An aspartate in a loop near the end of the target chain stands out at this site, surrounded by side chains from both halves of an antibody Fv. The target is a bacteriophage head-tail adaptor from Clostridium, or possibly one domain of it.

Target sequence: MFSYFYNKEVYTITKTKVKNDLGQLVESYSKDKSFKADIQSLTEKSMTRTWGRNLEATLEMYTDIALKVDDIVLYNNETYVIEARVNWDSYSIYALKECDINVTK

Starting antibody: VH: EVKLQESGGGLVQPGGSLKLSCATSGFTVSDYWMYWVRQTPEKRLEWVAYIKQGSDITYYPDTVKGRFTISRDNAKNTLYLQMSRLKSEDTAMYYCARADSPSELLYWGQGTTVTVSS VL: DIVLTQSPSSLSASLGDTITITCHASQNVYDFLSWYQQKPGNIPKLLIYKASNLLTGVPSRFSGSGSGTGFTLTISSLQPEDIATYYCQQGLRRPHTFGGGTKLEIK

In silico complex, binder last:
């Protein structure tokens, strides 16, 4: 039970289609669901011990929420793409790499 | 009507400093991602800096980090690029640009030329 | 850094031809790719955003496609005004990088 350690608010990002000024359907990114997670800096030791390879990610996220590689999350007003995951029975570890995406409200 | 106009370019010696301005009208600069992009004599386009919409958060590529500073003055609706410790590699046409989303640079100024030479 | 490799670096074609320009990203950029046109002596102009969406006023003979790491700009029925250098740009990962450009000439 890791919920005591999950004290950081994270949002999932959903992709929807909205019409632009020309009536074209274009992709728009917005907040979806919030959840709590534990978020730590990804270190050189983490890369060796947890991931077994070099990653571009700067954070690792611990949560019992099921997410996939290439999903996008918002944490502390920054967007991250999930680069990698390791699954355990009751929680998962996600490697988060920074990205620039305009998220609408 | 959205307008952007750069100024402040010129000839400068290596190690020198220069401050570029980008006067804007037709929009509020803080509502948009604002960029500096340069074009080298070889016609390569390079991102130089941006300041995020709705904040004072700025980012730079390693090639200029620590030497260049993007800023804006919301009261004057003006974007700036302070350049210091200039190198010959910084010789380029410098454009300011407005983006509605990252790297969707819809509006560009006419550019101002910076030449770094002995 | 995400490297964008454009191909070809230059191209000569006849009026009325259909041509393609490719842009390969060294990492997944999803659909966060833009295309710009720079006519001789002019400033760059955004043509296409989010890989495939044309801006207002861009002729329908321009089209963009692709996602992930492979992207294509297609110009059909080439016109004299299409003489330009074309650039791709990704905006997903810092630094926001441009391709090296493709110079289009019409014989």
């Amino acid at each position: 039970m890791f919920s005591y350690f999950y004290n950081k608010e994270v949002y999932t990002i959903t992709k929807t289609k909205v019409k632009n000024d020309l009536g074209q359907l274009v992709e728009s990114y917005s907040k979806d669901k919030s959840f709590k997670a534990d978020i730590q800096s990804l270190t050189e030791k983490s890369m060796t011990r947890t991931w077994g390879r070099n990653l571009e990610a700067t954070l690792e996220m611990y949560t019992d929420i099921a997410l996939k590689v290439d999903d996008i999350v918002l944490y502390n007003n920054e967007t991250y793409v999930i680069e990698a995951r390791v699954n355990w029975d009751s929680y998962s570890i996600y490697a988060l790499k920074e990205c620039d995406i305009n998220v609408t409200k | 009507e959205v307008k952007l106009q750069e100024s402040g370019g010129g000839l400068v010696q290596p190690g020198g400093s220069l401050k570029l301005s980008c006067a804007t009208s037709g929009f509020t600069v803080s509502d948009y991602w604002m960029y500096w992009v340069r074009q080298t004599p070889e016609k390569r386009l390079e991102w130089v800096a941006y300041i995020k919409q709705g904040s004072d958060i700025t980012y730079y590529p390693d090639t200029v980090k620590g030497r260049f500073t993007i800023s804006r003055d919301n009261a004057k609706n003006t974007l700036y690029l302070q350049m210091s410790r200039l190198k010959s590699e910084d010789t380029a046409m410098y454009y300011c640009a407005r983006a509605d989303s990252p790297s969707e640079l819809l509006y560009w100024g006419q550019g101002t030329t910076v030449t770094v030479s002995s | 850094d995400i490297v964008l490799t454009q191909s070809p670096s230059s191209l000569s074609a006849s009026l009325g031809d259909t041509i393609t320009i490719t842009c390969h990203a060294s990492q997944n950029v999803y659909d966060f790719l833009s295309w710009y046109q720079q006519k001789p002596g002019n400033i760059p102009k955004l043509l296409i955003y989010k890989a495939s969406n044309l801006l207002t006023g861009v002729p329908s003979r321009f089209s963009g496609s692709g996602s992930g790491t492979g992207f294509t700009l297609t110009i059909s029925s080439l016109q004299p005004e299409d003489i330009a250098t074309y650039y791709c740009q990704q905006g997903l990962r810092r630094p926001h990088t441009f391709g090296g450009g493709t110079k289009l000439e019409i014989k």

That aspartate is Asp100. Antibody residues carry H: (heavy) or L: (light), target residues have no prefix, and numbering is sequential along each chain. All structures and binding outcomes here are computed, not measured. Each round edits the current lead, initially the starting antibody, and is judged against it.

## Round 1: L:Leu92Glu

L:Leu92 in CDR-L3 lies against Cys99 and Ile101, and its backbone hydrogen-bonds to that of Asp100. What happens with glutamate here?

Result: The predicted loss is large, and no reliable bound structure emerges. A carboxylate probably suits neither these nonpolar neighbors nor the nearby Asp100.

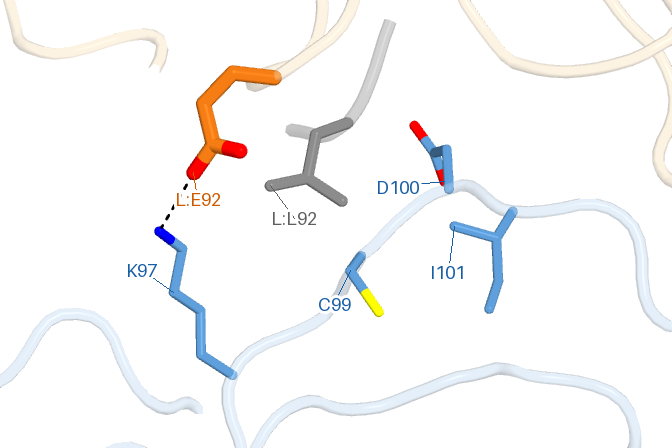
L:Leu92Glu beside Lys97, Cys99, Asp100 and Ile101, with the old side chain gray, the new one orange and target residues blue. In every panel, a dashed line is a polar contact in that particular model; the discussion ignores those that don't recur across predictions.

## Round 2: L:Leu92Arg

How does positively charged arginine do in place of the same leucine, between Cys99 and Ile101?

Result: The calculation strongly disfavors it and cannot place the antibody with confidence. Since both charges fare badly, losing leucine's nonpolar fit is the likelier problem.

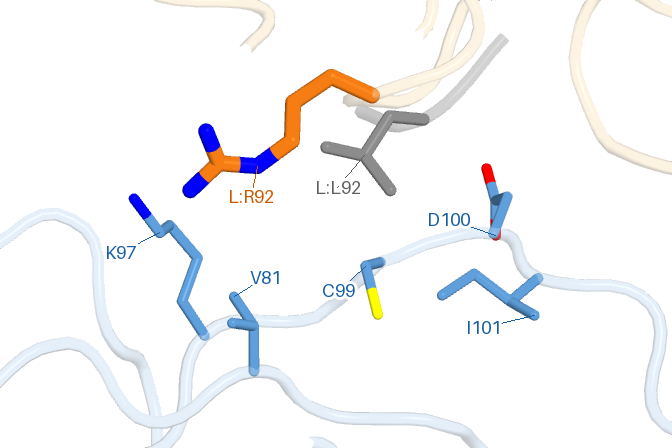
L:Leu92Arg with Val81, Lys97, Cys99, Asp100 and Ile101.

## Round 3: L:Thr56Ile

L:Thr56 in CDR-L2 rests on Leu22, in a target loop. What does isoleucine, also branched but without a hydroxyl, do here?

Result: Predicted affinity rises, and this variant becomes the current lead. Isoleucine keeps the Leu22 contact, reaches Gln24 and hydrogen-bonds to it through its own backbone. Extra hydrophobic surface beside a leucine plausibly helps, although L:Gln27 loses its hydrogen bond to Glu56.

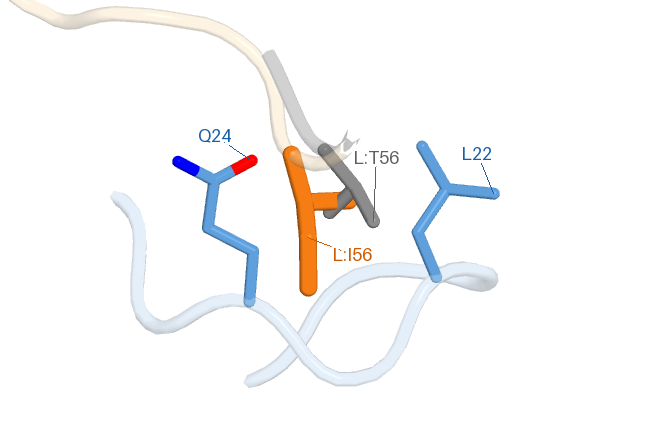
L:Thr56Ile with Leu22 and Gln24, the old binder laid onto the new pose.

## Round 4: L:Asp31Phe and L:Gly91Asn

L:Asp31 in CDR-L1 sits near the like-charged Glu27, while L:Gly91 in CDR-L3 only grazes Asp100. What follows when they become phenylalanine and asparagine?

Result: The predicted effect is strongly negative, with no dependable pose. Any relief of charge repulsion may be outweighed by crowding, but the two edits cannot be judged separately.

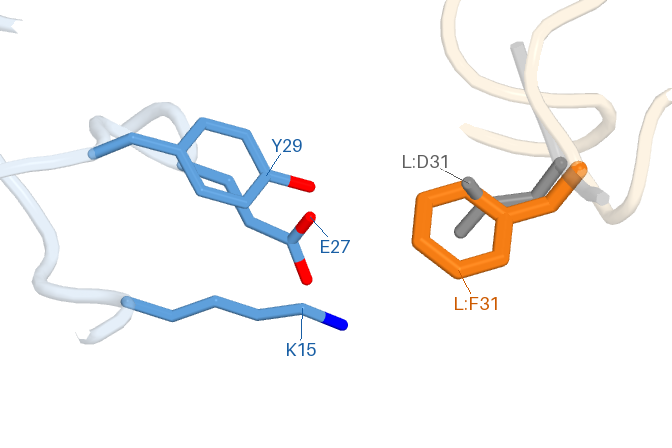
L:Asp31Phe with Lys15, Glu27 and Tyr29, the variant laid onto the earlier design's pose.

## Round 5: H:Arg98Tyr

In the current lead, H:Arg98 of CDR-H3 forms a salt bridge with Asp21. Can tyrosine stand in for it?

Result: The modelled interaction gets much weaker. Tyrosine finds no lasting partner on the target, H:Trp33 lets go of Asn102, and L:Lys50 loses its salt bridge to Glu27. The charge pair with Asp21 may help seat the wider interface.

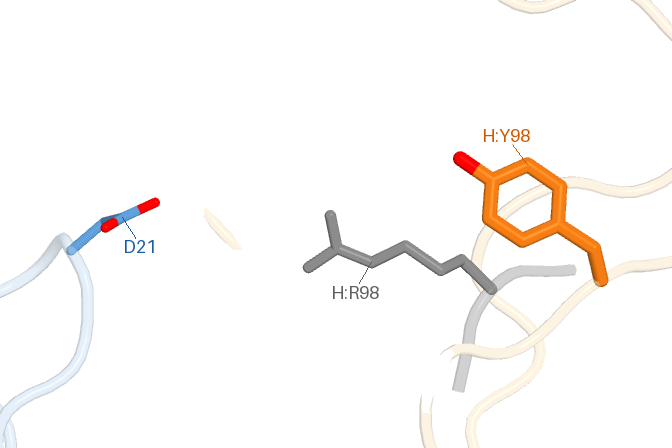
H:Arg98Tyr with Asp21.

## Round 6: L:Phe32Arg

The ring of L:Phe32 in CDR-L1 nestles against Tyr29 and Ile101. How does arginine compare?

Result: Predicted affinity falls sharply. Arginine touches and hydrogen-bonds to Tyr29 but leaves Ile101, and L:Lys50 loses its bonds to Glu27 and Tyr29. A flexible, charged chain seems a poor substitute for a ring against this hydrophobic patch.

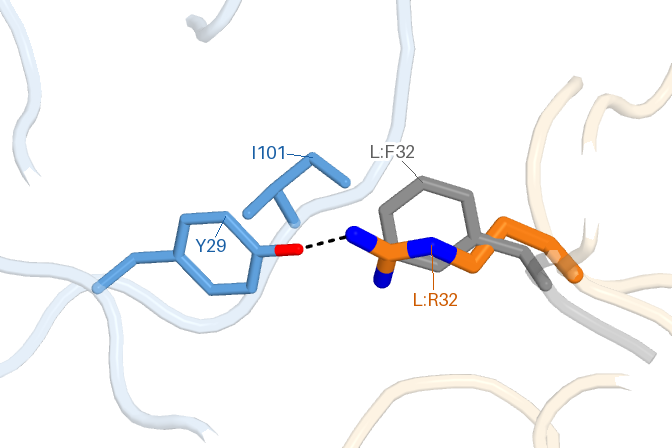
L:Phe32Arg with Tyr29 and Ile101.

## Round 7: L:Leu54Tyr

L:Leu54 in CDR-L2 hydrogen-bonds to Gln24 through its backbone. Does a switch to tyrosine matter?

Result: The edit is disfavored by the calculation. The backbone bond survives and the ring adds no contact, while the salt bridges from H:Arg98 to Asp21 and L:Lys50 to Glu27 disappear. The cost may therefore be indirect, through a shift in seating.

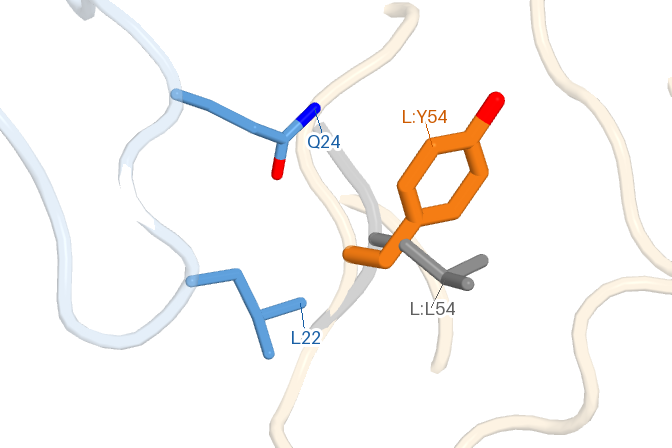
L:Leu54Tyr with Leu22 and Gln24, the old binder laid onto the new pose.

## Round 8: L:Arg94Gln

L:Arg94 in CDR-L3 forms salt bridges with Glu78, Glu98 and Asp100. What if it becomes glutamine, polar but neutral?

Result: A large predicted loss follows. Glutamine merely brushes Asp100, and H:Tyr50 stops packing against that residue. The acidic cluster apparently needs arginine's charge and reach.

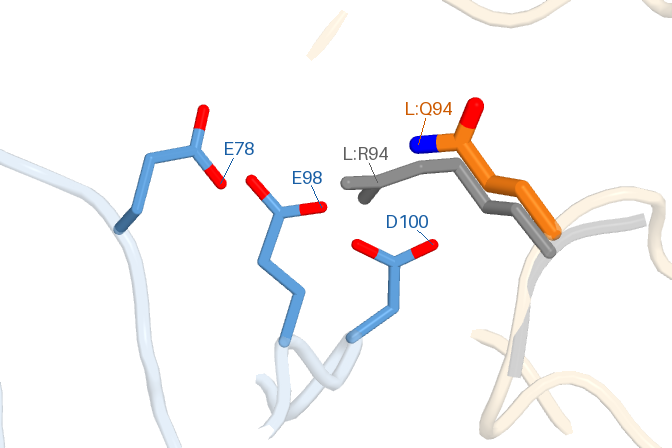
L:Arg94Gln with Glu78, Glu98 and Asp100.

## Round 9: L:Leu92Lys

Lysine has a slimmer charged tip than arginine. How does it fare in place of L:Leu92, against Cys99 and Ile101?

Result: The calculation strongly disfavors it, again without a trustworthy pose. This supports the inference that the spot needs a compact, nonpolar side chain.

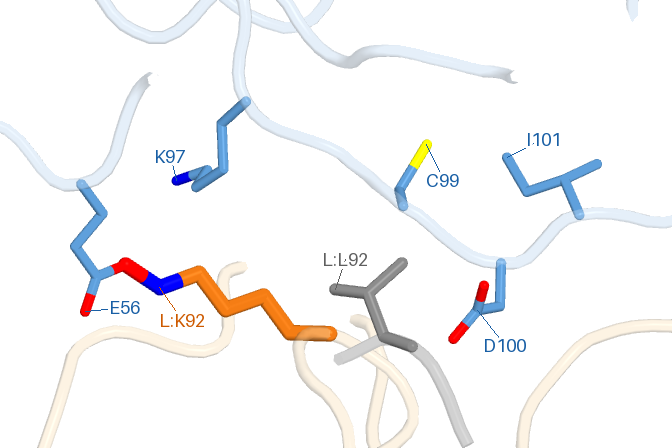
L:Leu92Lys with Glu56, Lys97, Cys99, Asp100 and Ile101.

## Round 10: L:Phe32Tyr

Tyrosine adds a hydroxyl to the L:Phe32 ring that meets Tyr29 and Ile101. What difference does that make?

Result: Predicted affinity is about unchanged, so the current lead stays. Tyrosine holds on to Ile101 and trades packing against Tyr29 for a hydrogen bond. Arginine also made such a bond, which suggests that the ring against Ile101 matters more.

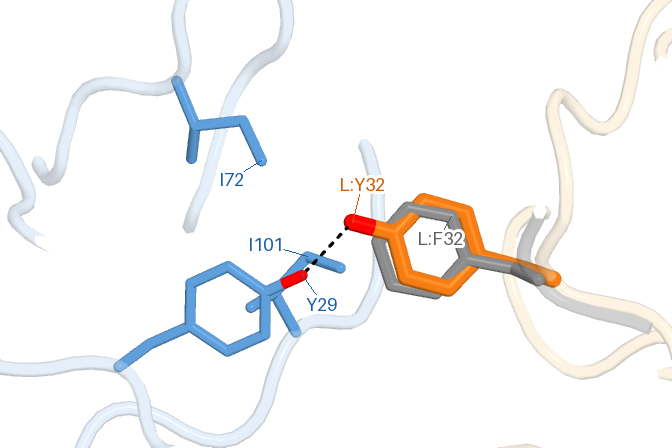
L:Phe32Tyr with Tyr29, Ile72 and Ile101.

## Round 11: H:Ser101Arg

H:Ser101 in CDR-H3 makes only glancing contact with Asn102. What does the much longer arginine do here?

Result: The predicted effect is strongly negative, and the model offers no convincing complex. There may be too little room, though no contacts are available to confirm it.

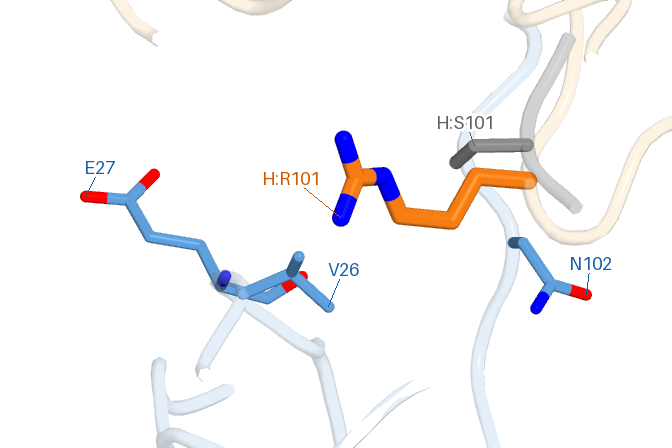
H:Ser101Arg with Val26, Glu27 and Asn102, the variant laid onto the earlier design's pose.

## Round 12: H:Tyr50His and H:Gln53Tyr

In CDR-H2, H:Tyr50 both touches and hydrogen-bonds to Asp100, and H:Gln53 hydrogen-bonds to Asn102. How do histidine and tyrosine perform in their respective places?

Result: The modelled interaction gets stronger, and both edits enter the current lead. H:His50 keeps a hydrogen bond to Asp100. H:Tyr53 lies along Val103 and Lys105 and bonds to the Val103 backbone. Elsewhere, H:Trp33 reaches Ile101, H:Ile57 meets Asn77 and H:Ser101 bonds to Ser28. Broader coverage of the target's tail may explain the gain, but neither edit alone can be credited.

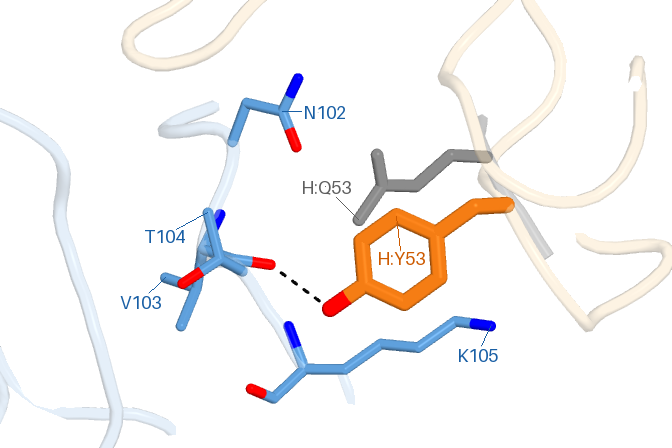
H:Gln53Tyr with Asn102, Val103, Thr104 and Lys105.

## Round 13: H:Ser103Ala

H:Ser103 in CDR-H3 hardly reaches Asn102. Does removing its hydroxyl, to give alanine, matter?

Result: The predicted effect is neutral, and the edit is not kept. Alanine has no consistent target contact, so this side chain probably contributes little.

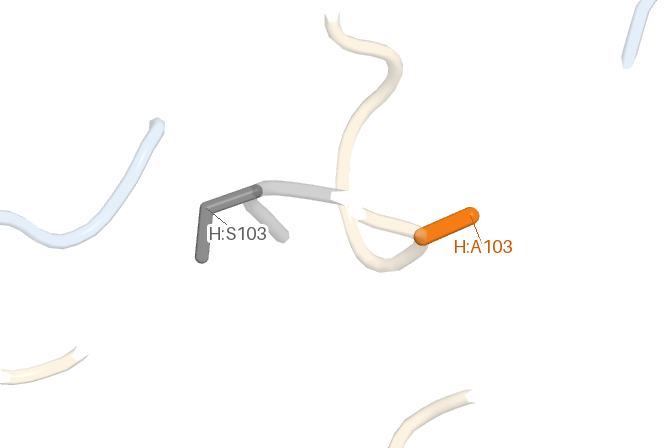
H:Ser103Ala, the old binder laid onto the new pose, with no target residue close enough to draw.

## Round 14: L:His96Lys

L:His96 in CDR-L3 hydrogen-bonds to Asp100. What changes with lysine?

Result: This is a predicted gain, and the variant becomes the current lead. Lysine lies against Asp100, forms a salt bridge with it and hydrogen-bonds to its backbone. A full positive charge likely complements the aspartate better than a mostly neutral histidine does.

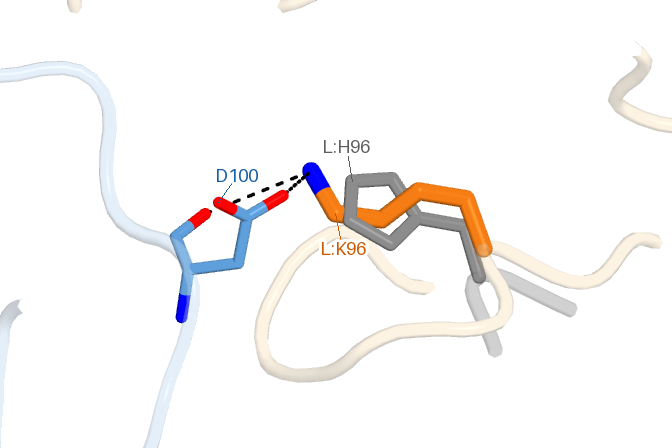
L:His96Lys with Asp100.

## Round 15: L:Phe32Trp and L:Leu92Gln

L:Phe32 and L:Leu92 share Ile101, the former also touching Tyr29 and the latter Cys99 and the Asp100 backbone. What comes of tryptophan at 32 with glutamine at 92?

Result: Predicted affinity falls steeply. Tryptophan keeps Ile101 but not Tyr29. Glutamine loses leucine's contacts, including the backbone bond, and only skims Val81, Lys97 and Glu98. Earlier rounds make the loss of leucine a suspect, though tryptophan may contribute.

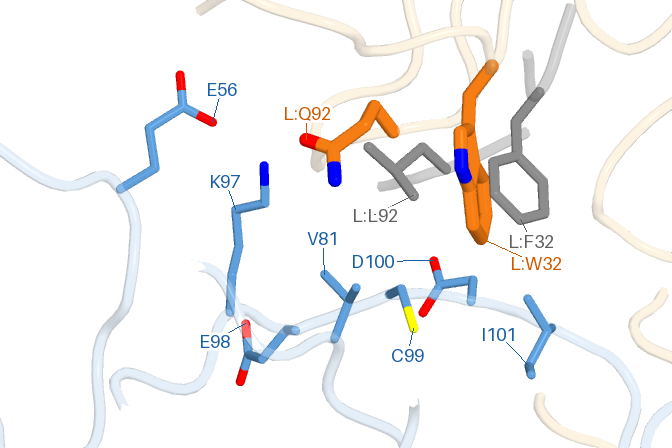
L:Leu92Gln and L:Phe32Trp with Glu56, Val81, Lys97, Glu98, Cys99, Asp100 and Ile101.

## Round 16: L:Leu55Val

L:Leu55 in CDR-L2 leans on Leu22. How does the shorter valine compare?

Result: The modelled interaction is about as strong as before, and leucine stays. Valine scarcely meets Leu22 or Gln24, but H:Leu106 now contacts Leu22, perhaps compensating.

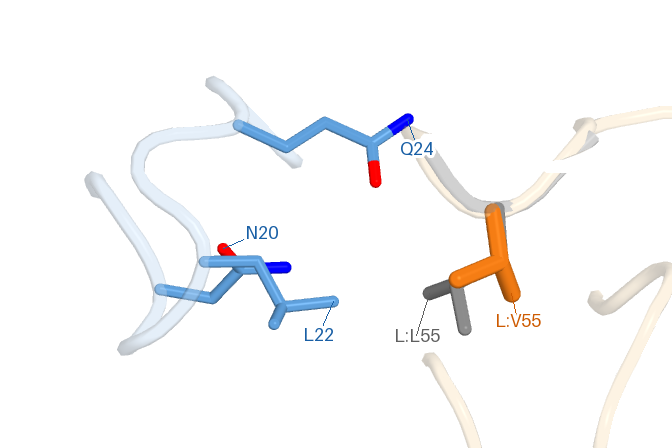
L:Leu55Val with Asn20, Leu22 and Gln24.

## Round 17: H:Tyr53Phe

H:Tyr53 now covers Val103, Thr104 and Lys105 and hydrogen-bonds to the Val103 backbone. What happens with phenylalanine, which lacks the hydroxyl?

Result: Predicted affinity holds level, and the current lead keeps tyrosine. The hydrogen bond goes while the packing remains, so the ring appears to be the useful part.

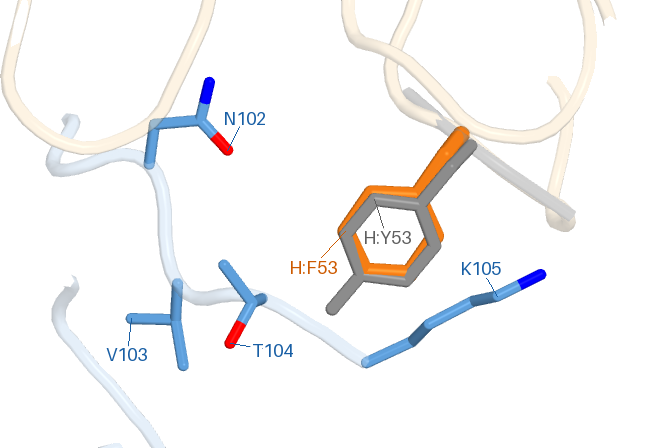
H:Tyr53Phe with Asn102, Val103, Thr104 and Lys105.

## Round 18: L:Leu92Tyr and L:Arg93Glu

L:Leu92 sits against Cys99 and Ile101. Its neighbor L:Arg93 forms a salt bridge with Glu56, bonds to the Glu98 backbone, and touches Cys99 and the like-charged Lys97. How do tyrosine at 92 and glutamate at 93 fare?

Result: The predicted loss is large, with no credible bound arrangement. Tyrosine may be too bulky, and glutamate may repel Glu56 despite suiting Lys97. Their effects cannot be separated.

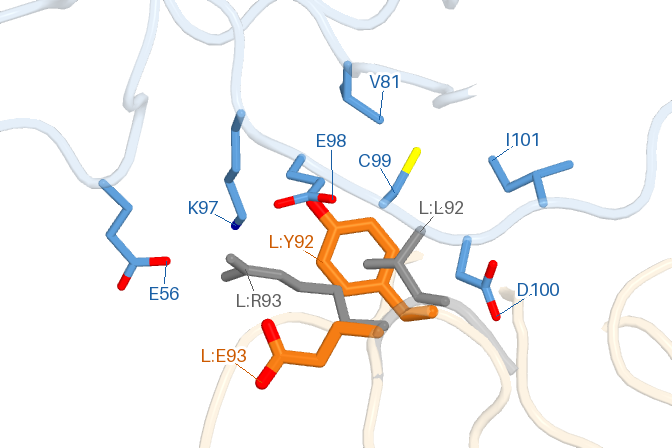
L:Arg93Glu and L:Leu92Tyr with Glu56, Val81, Lys97, Glu98, Cys99, Asp100 and Ile101, the variant laid onto the earlier design's pose.

## What the target wants

The best design is the one from round 14, carrying L:Thr56Ile, H:Tyr50His, H:Gln53Tyr and L:His96Lys. The calculation strongly favors it over the start and models its interface with confidence.

Final antibody: VH: EVKLQESGGGLVQPGGSLKLSCATSGFTVSDYWMYWVRQTPEKRLEWVAHIKYGSDITYYPDTVKGRFTISRDNAKNTLYLQMSRLKSEDTAMYYCARADSPSELLYWGQGTTVTVSS VL: DIVLTQSPSSLSASLGDTITITCHASQNVYDFLSWYQQKPGNIPKLLIYKASNLLIGVPSRFSGSGSGTGFTLTISSLQPEDIATYYCQQGLRRPKTFGGGTKLEIK

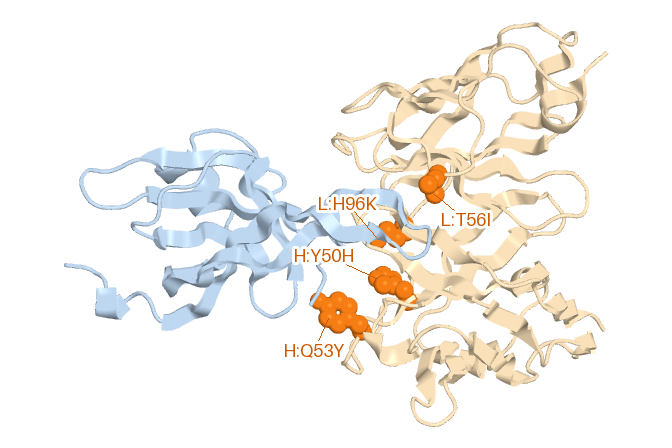
The whole final complex, target pale blue and binder pale orange, with side chains that differ from the start as orange spheres.

The predictions favor positive charge aimed at the target's acids: L:Arg94 at Glu78, Glu98 and Asp100, L:Lys96 at Asp100, and H:Arg98 at Asp21. H:His50 and H:Trp33 also flank Asp100, and L:Arg93 pairs with Glu56, though none was edited alone.

Right beside these charges, the predictions favor nonpolar packing, with leucine at L:92 against Cys99 and Ile101, and phenylalanine or tyrosine at L:32. Farther out, isoleucine at L:56 suits Leu22, and either phenylalanine or tyrosine at H:53 covers the tail from Val103 to Lys105. H:103 and L:55 tolerate the modest trimming tried.

The changes to avoid, by these predictions, are a charge at L:92, arginine at L:32 or H:101, tyrosine at L:54, and giving up the arginines at L:94 and H:98.